# Fitting a minibinder to the surface of TsaE

How does a small protein cover an oily patch without stranding the polar groups around it? That is the problem at this site on TsaE, a bacterial protein of tRNA threonylcarbamoyladenosine biosynthesis, where leucines and phenylalanines lie among glutamates and exposed loop backbone. The binder is a helical minibinder of 73 residues. All structures and outcomes here are predictions from a computer model, unverified by experiment.

Target sequence: MKLIARSLDDTQLIAKEIASFIIQNQKFLVFYLEGNLGTGKTTLVRKILQNLGWNLPVKSPTFSILEEYNVGNLEIYHADLYRLNNPNDFEMLGFEPNFSKRGVLFIEWPQILRGFDKVTEVSISIQIQNKDRIFEFASEDKEFLSSINRINI

Starting binder sequence: PSDEELMRMLEERAKDLEPEVRELVLRVARYLIERGKQFKAALFVEVAVIAQEKGMNEAAKVFLRRQLRKLEQ

Every substitution is made in the binder. Each mutant is compared with the parent, meaning the best design so far.

## Helices 3 and 4 on the hydrophobic patch

Q: Binder Phe39 lies against target Phe99, Leu105, Ile107 and Phe116, and Ala59 against target Pro87 and Phe90. Would binding be better or worse with isoleucine in place of Phe39 and phenylalanine in place of Ala59?

A: Neither, it is predicted to be similar, and the parent stays. Ile39 keeps target Phe99 and Phe116 but trades Leu105 and Ile107 for Val119, while Phe59 finds no new partner. Both positions remain hydrophobic, which may be enough.

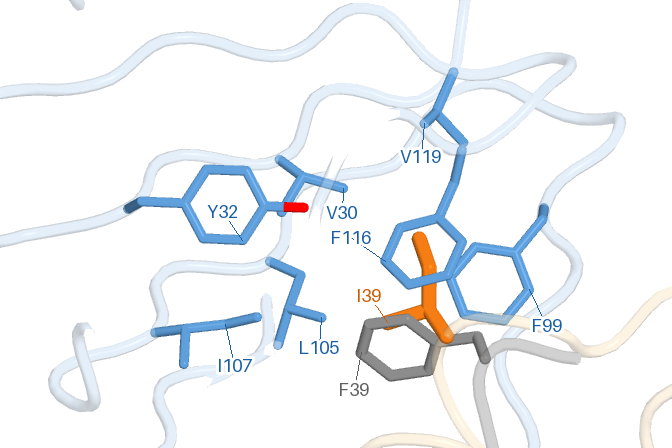
Isoleucine (orange) in place of Phe39 (gray), with target residues including Phe99, Phe116 and Val119 in blue. The close-ups each come from a single predicted structure, whose polar contacts are dashed; some don't hold up in repeat predictions, and the text doesn't count them.

Q: Binder Ala42 touches target Phe116, and Glu46 touches target Gln111 and Ile112. What do glutamate in place of Ala42 and asparagine in place of Glu46 do to the strength of the complex?

A: They weaken it greatly in the prediction, and the mutant has no reliable placement. A charge pressed against a phenylalanine could be costly, as could the shorter reach at 46, but the pair cannot be separated.

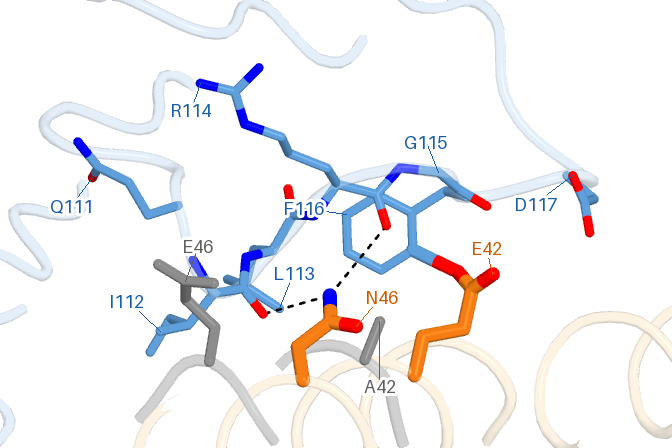
Glutamate in place of Ala42 and asparagine in place of Glu46, near target Gln111, Ile112 and Phe116.

Q: Binder Phe39 covers the cluster around target Phe99, and Val47 meets target Phe90 and Leu93. What does asparagine in place of each do to affinity?

A: It reduces predicted affinity sharply, leaving no dependable model of the complex. Amides give up hydrogen bonds to water when buried, and these oily surfaces probably offer nothing in exchange.

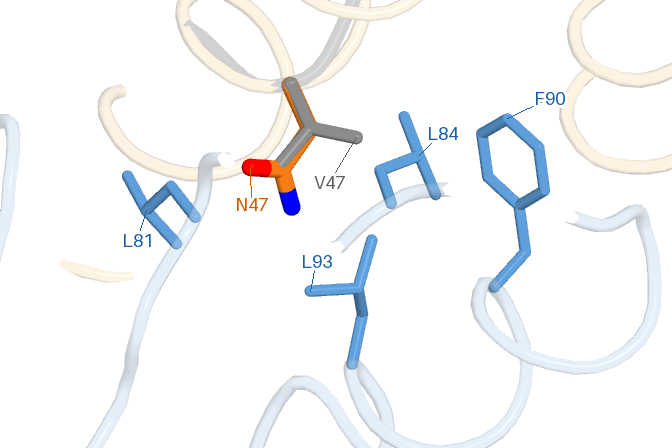
Asparagine in place of Val47, overlaid on the parent's pose beside target Phe90 and Leu93.

Q: Binder Met56 runs along the target loop from Leu84 to Pro87. How should a mutant with leucine in place of Met56 rank against the parent?

A: About level in predicted binding, so it is not kept. Leu56 holds on to target Leu84 and Asn85 but leaves Asn86 and Pro87, suggesting that covering the whole loop is optional.

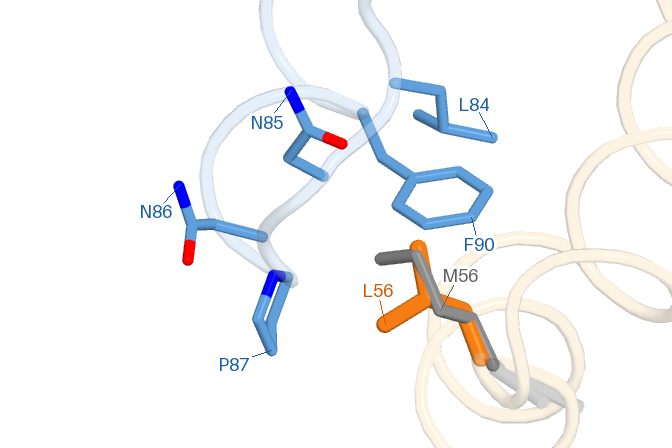
Leucine in place of Met56, beside the target loop from Leu84 to Pro87.

## Helix 1 and the polar contacts of helix 3

Q: On helix 1, binder Met9 touches target Leu113, and Arg13 touches target Gln111. Would binding be better or worse with lysine in place of Met9 and glutamine in place of Arg13?

A: Better, the model predicts, and this mutant becomes the parent. Neither new side chain holds a lasting contact with the target, so their contacts do not explain the gain.

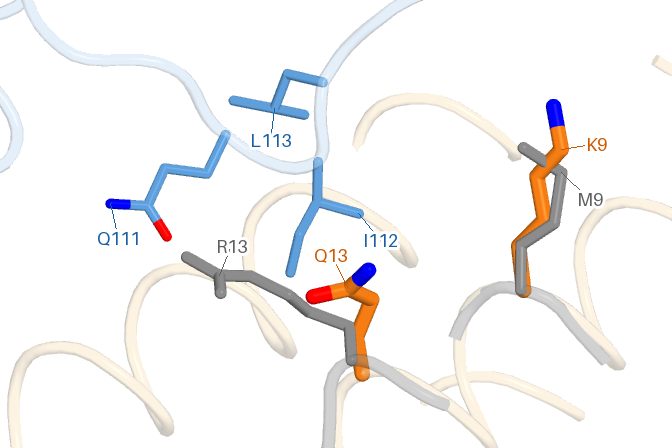
Lysine in place of Met9 and glutamine in place of Arg13, near target Gln111 and Leu113.

Q: Binder Glu46 now lies against target Leu81 and Pro110 and hydrogen-bonds to the backbone of Gln111 and Ile112. Binder Lys54 bonds to target Asn85 and the backbone of Tyr82 and Leu84. What do glutamine in place of Glu46 and asparagine in place of Lys54 do to the complex?

A: They weaken it, according to the prediction. Gln46 still touches target Gln111 and Ile112 but without the hydrogen bonds, and the shorter Asn54 keeps only the bond to Leu84. Lost polar anchoring is a plausible cause, at either position or both.

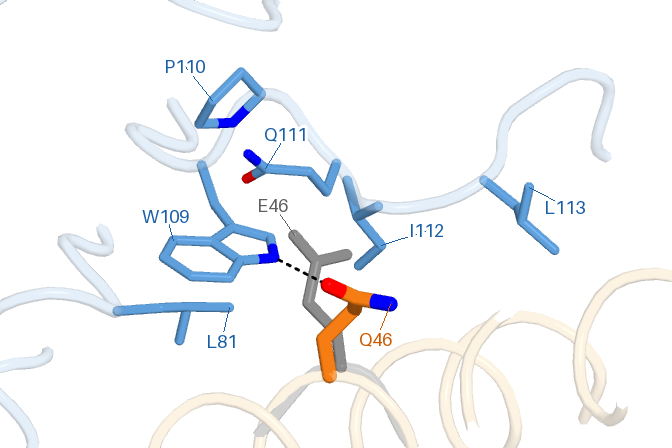
Glutamine in place of Glu46, beside target Leu81, Pro110, Gln111 and Ile112.

## Around the target's Phe90 to Glu96 stretch

Q: Binder Leu43 nestles among target Leu81, Leu93 and Phe95, while Ala59 faces target Pro87 and Phe90. What do phenylalanine in place of Leu43 and glutamine in place of Ala59 do to affinity?

A: They reduce the predicted affinity. Phe43 additionally reaches target Ile107 and Leu113, and Gln59 keeps alanine's partners, while binder Met56 slips off Pro87. Touching more is no guarantee of fitting better: the ring may crowd its pocket, or the amide may suit its nonpolar neighbors poorly.

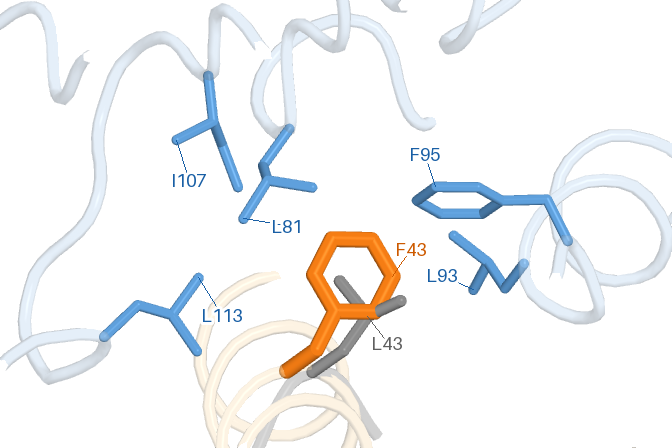
Phenylalanine in place of Leu43, among target Leu81, Leu93, Phe95, Ile107 and Leu113.

Q: Binder Ala60 touches only target Phe90. How should a mutant with tyrosine in place of Ala60 rank?

A: Above the parent in predicted binding, and it becomes the new parent. Tyr60 spans target Phe90 and Leu93, probably covering hydrophobic surface that a methyl group cannot reach. Its neighbors adjust too, with binder Met56 gaining target Phe90 and binder Leu43 exchanging target Phe95 for Met92.

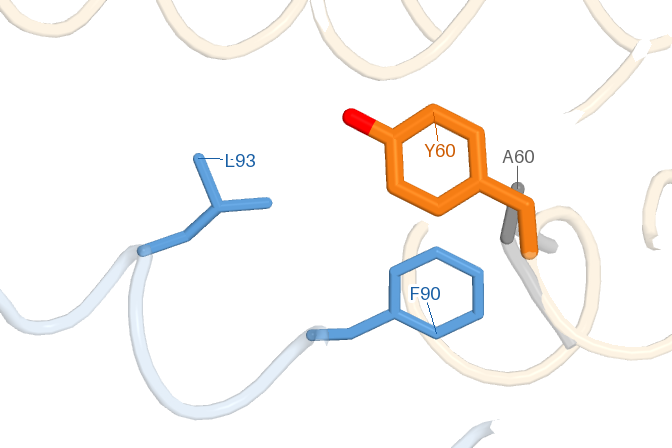
Tyrosine in place of Ala60, against target Phe90 and Leu93.

Q: Binder Met56 now touches target Asn85, Asn86, Pro87 and Phe90. In this setting, would binding be better or worse with leucine in place of Met56?

A: Neither, the prediction is again similar, and methionine stays. Leu56 trades target Pro87 for Leu84, so the two hydrophobic side chains seem to do equivalent jobs.

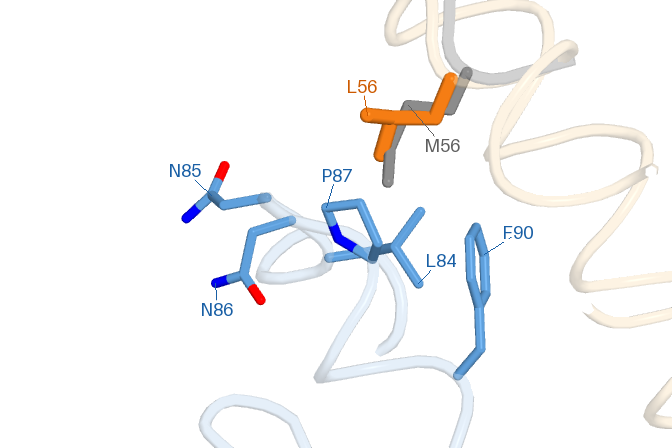
Leucine in place of Met56, near target Leu84, Asn85, Asn86 and Phe90.

Q: Binder Lys40 forms a salt bridge with target Glu96, and Phe44 rests on target Leu93. What do glutamine in place of Lys40 and tyrosine in place of Phe44 do to the complex?

A: They strengthen it in the model, and both pass into the parent. Gln40 touches target Glu96 without a salt bridge, and Tyr44 stays on Leu93. The source of the gain is unclear, though the lost bridge may matter little because binder Lys37 also pairs with Glu96.

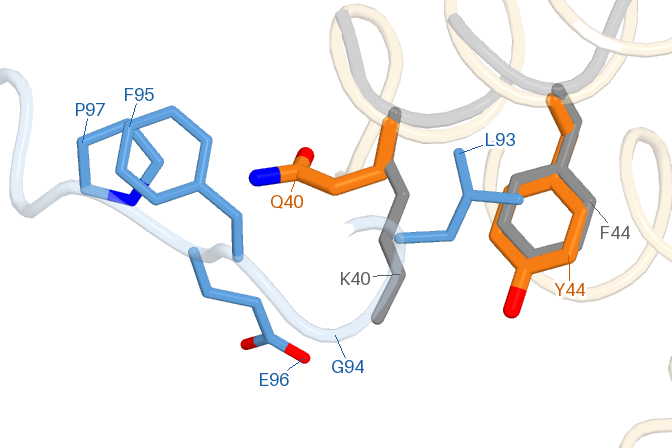
Glutamine in place of Lys40 and tyrosine in place of Phe44, near target Leu93 and Glu96.

Q: Binder Arg66 forms a salt bridge with target Glu91. What does tyrosine in place of Arg66 do to affinity?

A: It reduces predicted affinity severely, and the model cannot settle on a bound arrangement. Tyrosine has no positive charge to offer target Glu91, so this bridge probably matters, although the ring's bulk could also interfere.

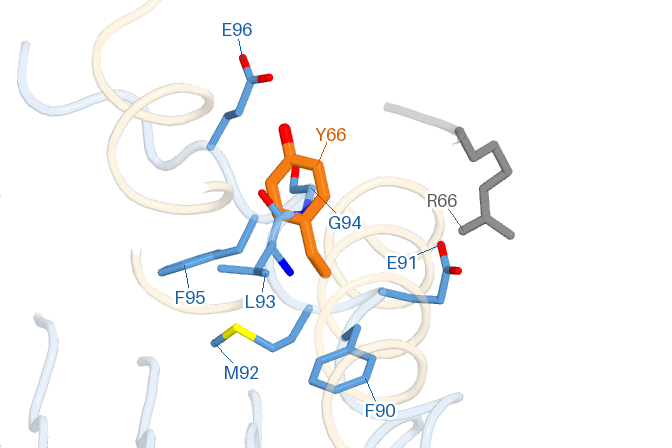
Tyrosine in place of Arg66, overlaid on the parent's pose near target Glu91.

## The hydrophobic center and its rim

Q: Binder Ile50 sits against target Leu81 and Leu84. How should a mutant with valine in place of Ile50 rank?

A: Level with the parent in predicted binding, so isoleucine remains. Val50 reaches both leucines, and the missing carbon appears dispensable.

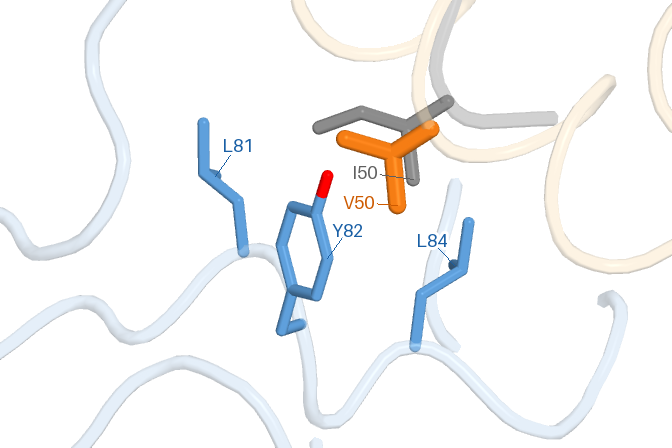
Valine in place of Ile50, beside target Leu81 and Leu84.

Q: Binder Ala59 now touches just target Pro87. Would binding be better or worse with methionine in place of Ala59?

A: Neither, it is expected to be much the same, and the parent stands. Met59 touches the same proline while binder Met56 loses it, so the extra length may merely displace a neighbor.

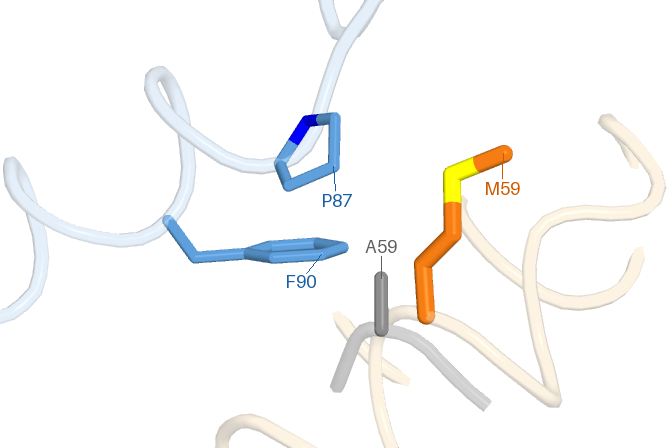
Methionine in place of Ala59, near target Pro87 and Phe90.

Q: Binder Leu43 contacts target Leu81, Met92 and Leu93, and Phe63 contacts target Phe90, Glu91 and Leu93. What do histidine in place of Leu43 and serine in place of Phe63 do to the complex?

A: They are predicted to weaken it drastically, and no trustworthy pose emerges. Histidine brings polar atoms into an oily pocket, and serine removes a broad ring. Either could undo the hydrophobic center.

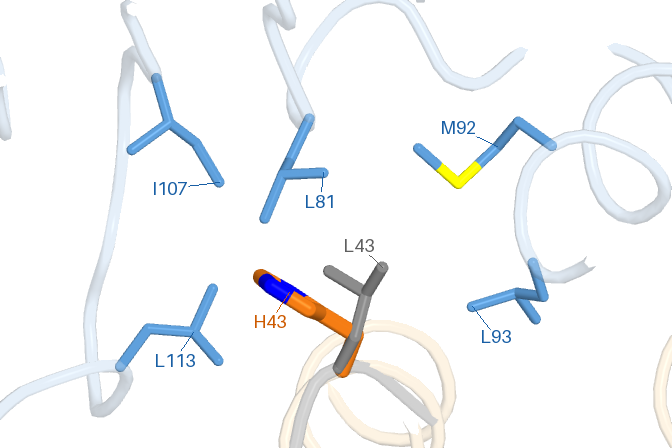
Histidine in place of Leu43, overlaid on the parent's pose among target Leu81, Met92 and Leu93.

Q: Binder Tyr60 covers target Phe90 and Leu93. What does phenylalanine in place of Tyr60 do to affinity?

A: It leaves predicted affinity about where it is, and tyrosine stays. Phe60 keeps both partners, which suggests that the ring does the work and the hydroxyl adds little.

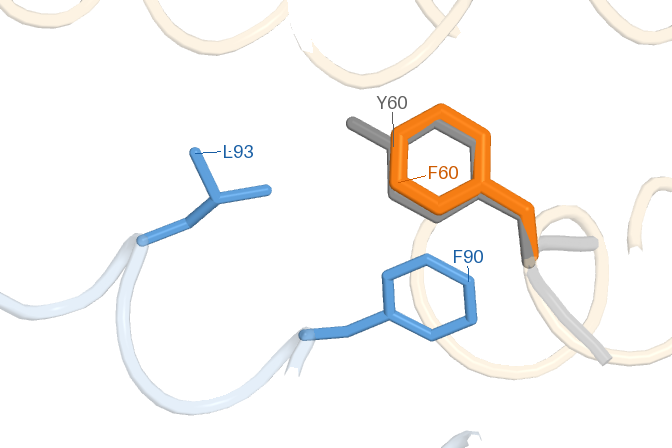
Phenylalanine in place of Tyr60, against target Phe90 and Leu93.

Q: Binder Glu46 touches target Leu81 and Pro110 and bonds to the backbone of Gln111 and Ile112. How should a mutant with methionine in place of Glu46 rank?

A: Level in predicted binding, so the parent is unchanged. Met46 gives up the hydrogen bonds but leans on target Leu81 and Ile112, and binder Leu10 and Gln13 pick up target Leu113. Nonpolar packing may compensate. Since the bonds at 46 are replaceable, the earlier loss with Gln46 and Asn54 may owe more to position 54, though that is not isolated.

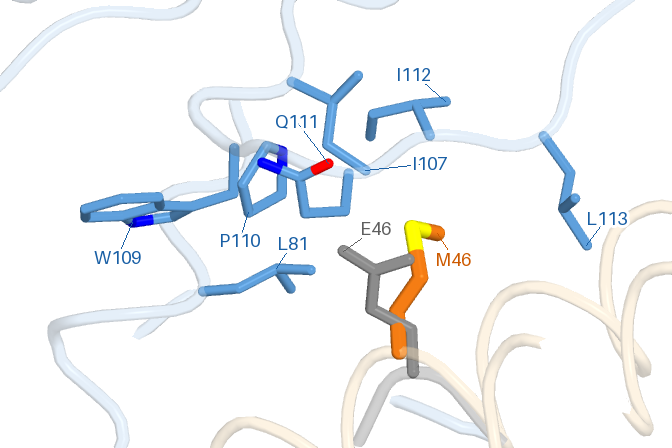
Methionine in place of Glu46, beside target Leu81, Gln111 and Ile112.

Q: Binder Pro1 only grazes target Gly115 and Phe116, and Ala59 touches target Pro87. Would binding be better or worse with serine in place of Pro1 and methionine in place of Ala59?

A: Neither, the computed result is similar, and the mutant is set aside. Ser1 makes no persistent contact, and Met59 again takes target Pro87 from binder Met56. The start of the chain seems to contribute little.

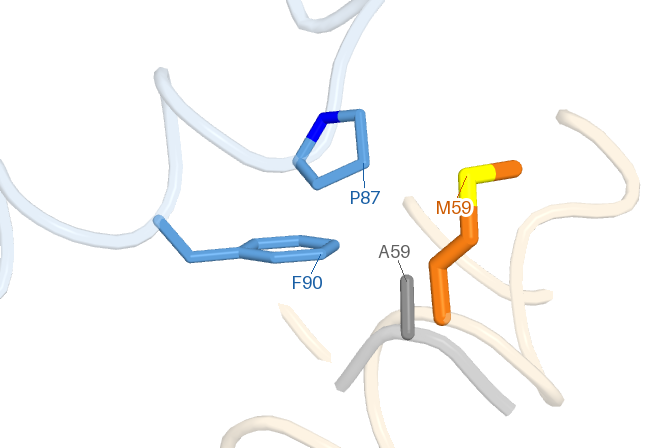
Methionine in place of Ala59, beside target Pro87 and Phe90.

Q: Binder Tyr60 lies across target Phe90 and Leu93. What does valine in place of Tyr60 do to the complex?

A: It weakens the predicted complex greatly. Val60 reaches target Phe90 but not Leu93, and binder Gln40 and Phe63 lose their contacts with target Glu96 and Glu91, respectively. Like alanine, valine is probably too short, and its branching near the backbone may also suit the helix poorly.

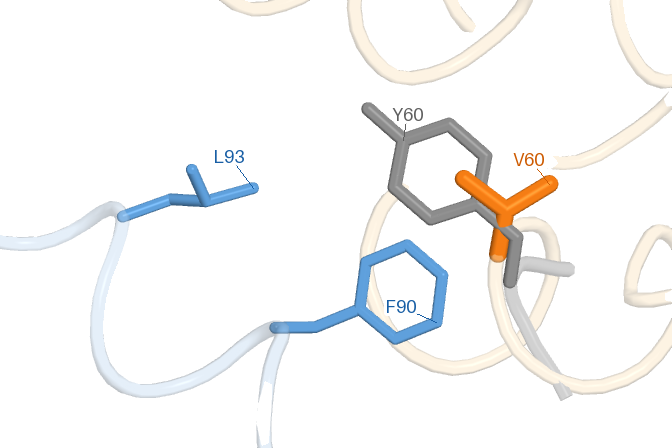
Valine in place of Tyr60, near target Phe90 and Leu93.

Q: Binder Ala51 touches target Phe90, and Phe63 touches target Phe90, Glu91 and Leu93. What do phenylalanine in place of Ala51 and tyrosine in place of Phe63 do to affinity?

A: They reduce it steeply in the prediction, and the parent stays. Phe51 adds target Leu84, and Tyr63 hydrogen-bonds to the backbone of Phe90 but leaves Glu91. Elsewhere, binder Lys37 loses its bridge to target Glu96, and binder Leu43 loses target Leu81. Added bulk around Phe90 may shift the whole binder, though neither substitution can be blamed alone.

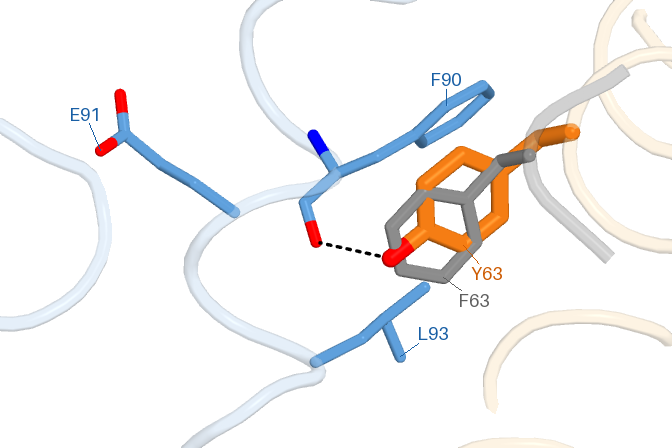
Tyrosine in place of Phe63, beside target Phe90, Glu91 and Leu93.

## What TsaE wants from a binder

The best design overall carries Lys9, Gln13, Gln40, Tyr44 and Tyr60. It is predicted to bind far better than the starting binder, with a confidently modelled interface.

Final binder sequence: PSDEELMRKLEEQAKDLEPEVRELVLRVARYLIERGKQFQAALYVEVAVIAQEKGMNEAYKVFLRRQLRKLEQ

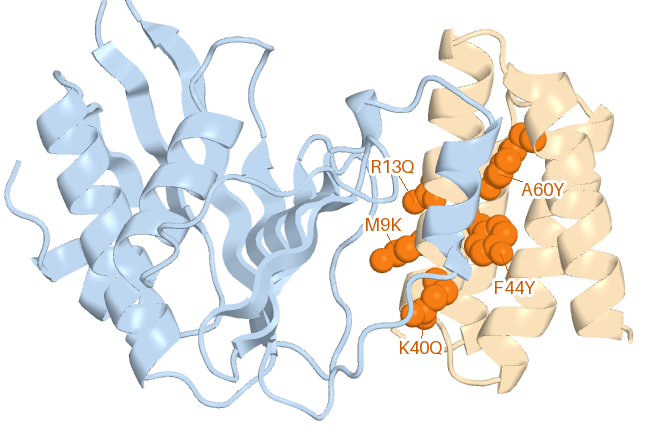
The final complex, with the target in pale blue, the binder in pale orange and the side chains that differ from the start as orange spheres.

The predictions favor a hydrophobic face on binder helices 3 and 4. Leu43, Val47 and Phe63 cover the patch around target Leu81, Phe90 and Leu93, and Phe39 covers target Phe99 and Phe116. The clearest preference is at binder position 60, where a tyrosine or phenylalanine ring spans target Phe90 and Leu93. Positions 50, 56 and 59 accept the hydrophobic alternatives tried, without gain.

Around that face, the predictions favor keeping binder Arg66 opposite target Glu91 and, less certainly, Lys54 reaching the backbone of target Tyr82 and Leu84. Position 46 takes either a hydrogen-bonding glutamate or a nonpolar methionine. Lys9 with Gln13, and Gln40 with Tyr44, are favored as pairs, for reasons the contacts leave open.

The predictions argue against losing the ring at binder position 60 or the arginine at 66. On evidence from paired substitutions only, they also discourage polar side chains at 39, 42, 43, 47 and 63, and extra bulk at 43, 51 and 63.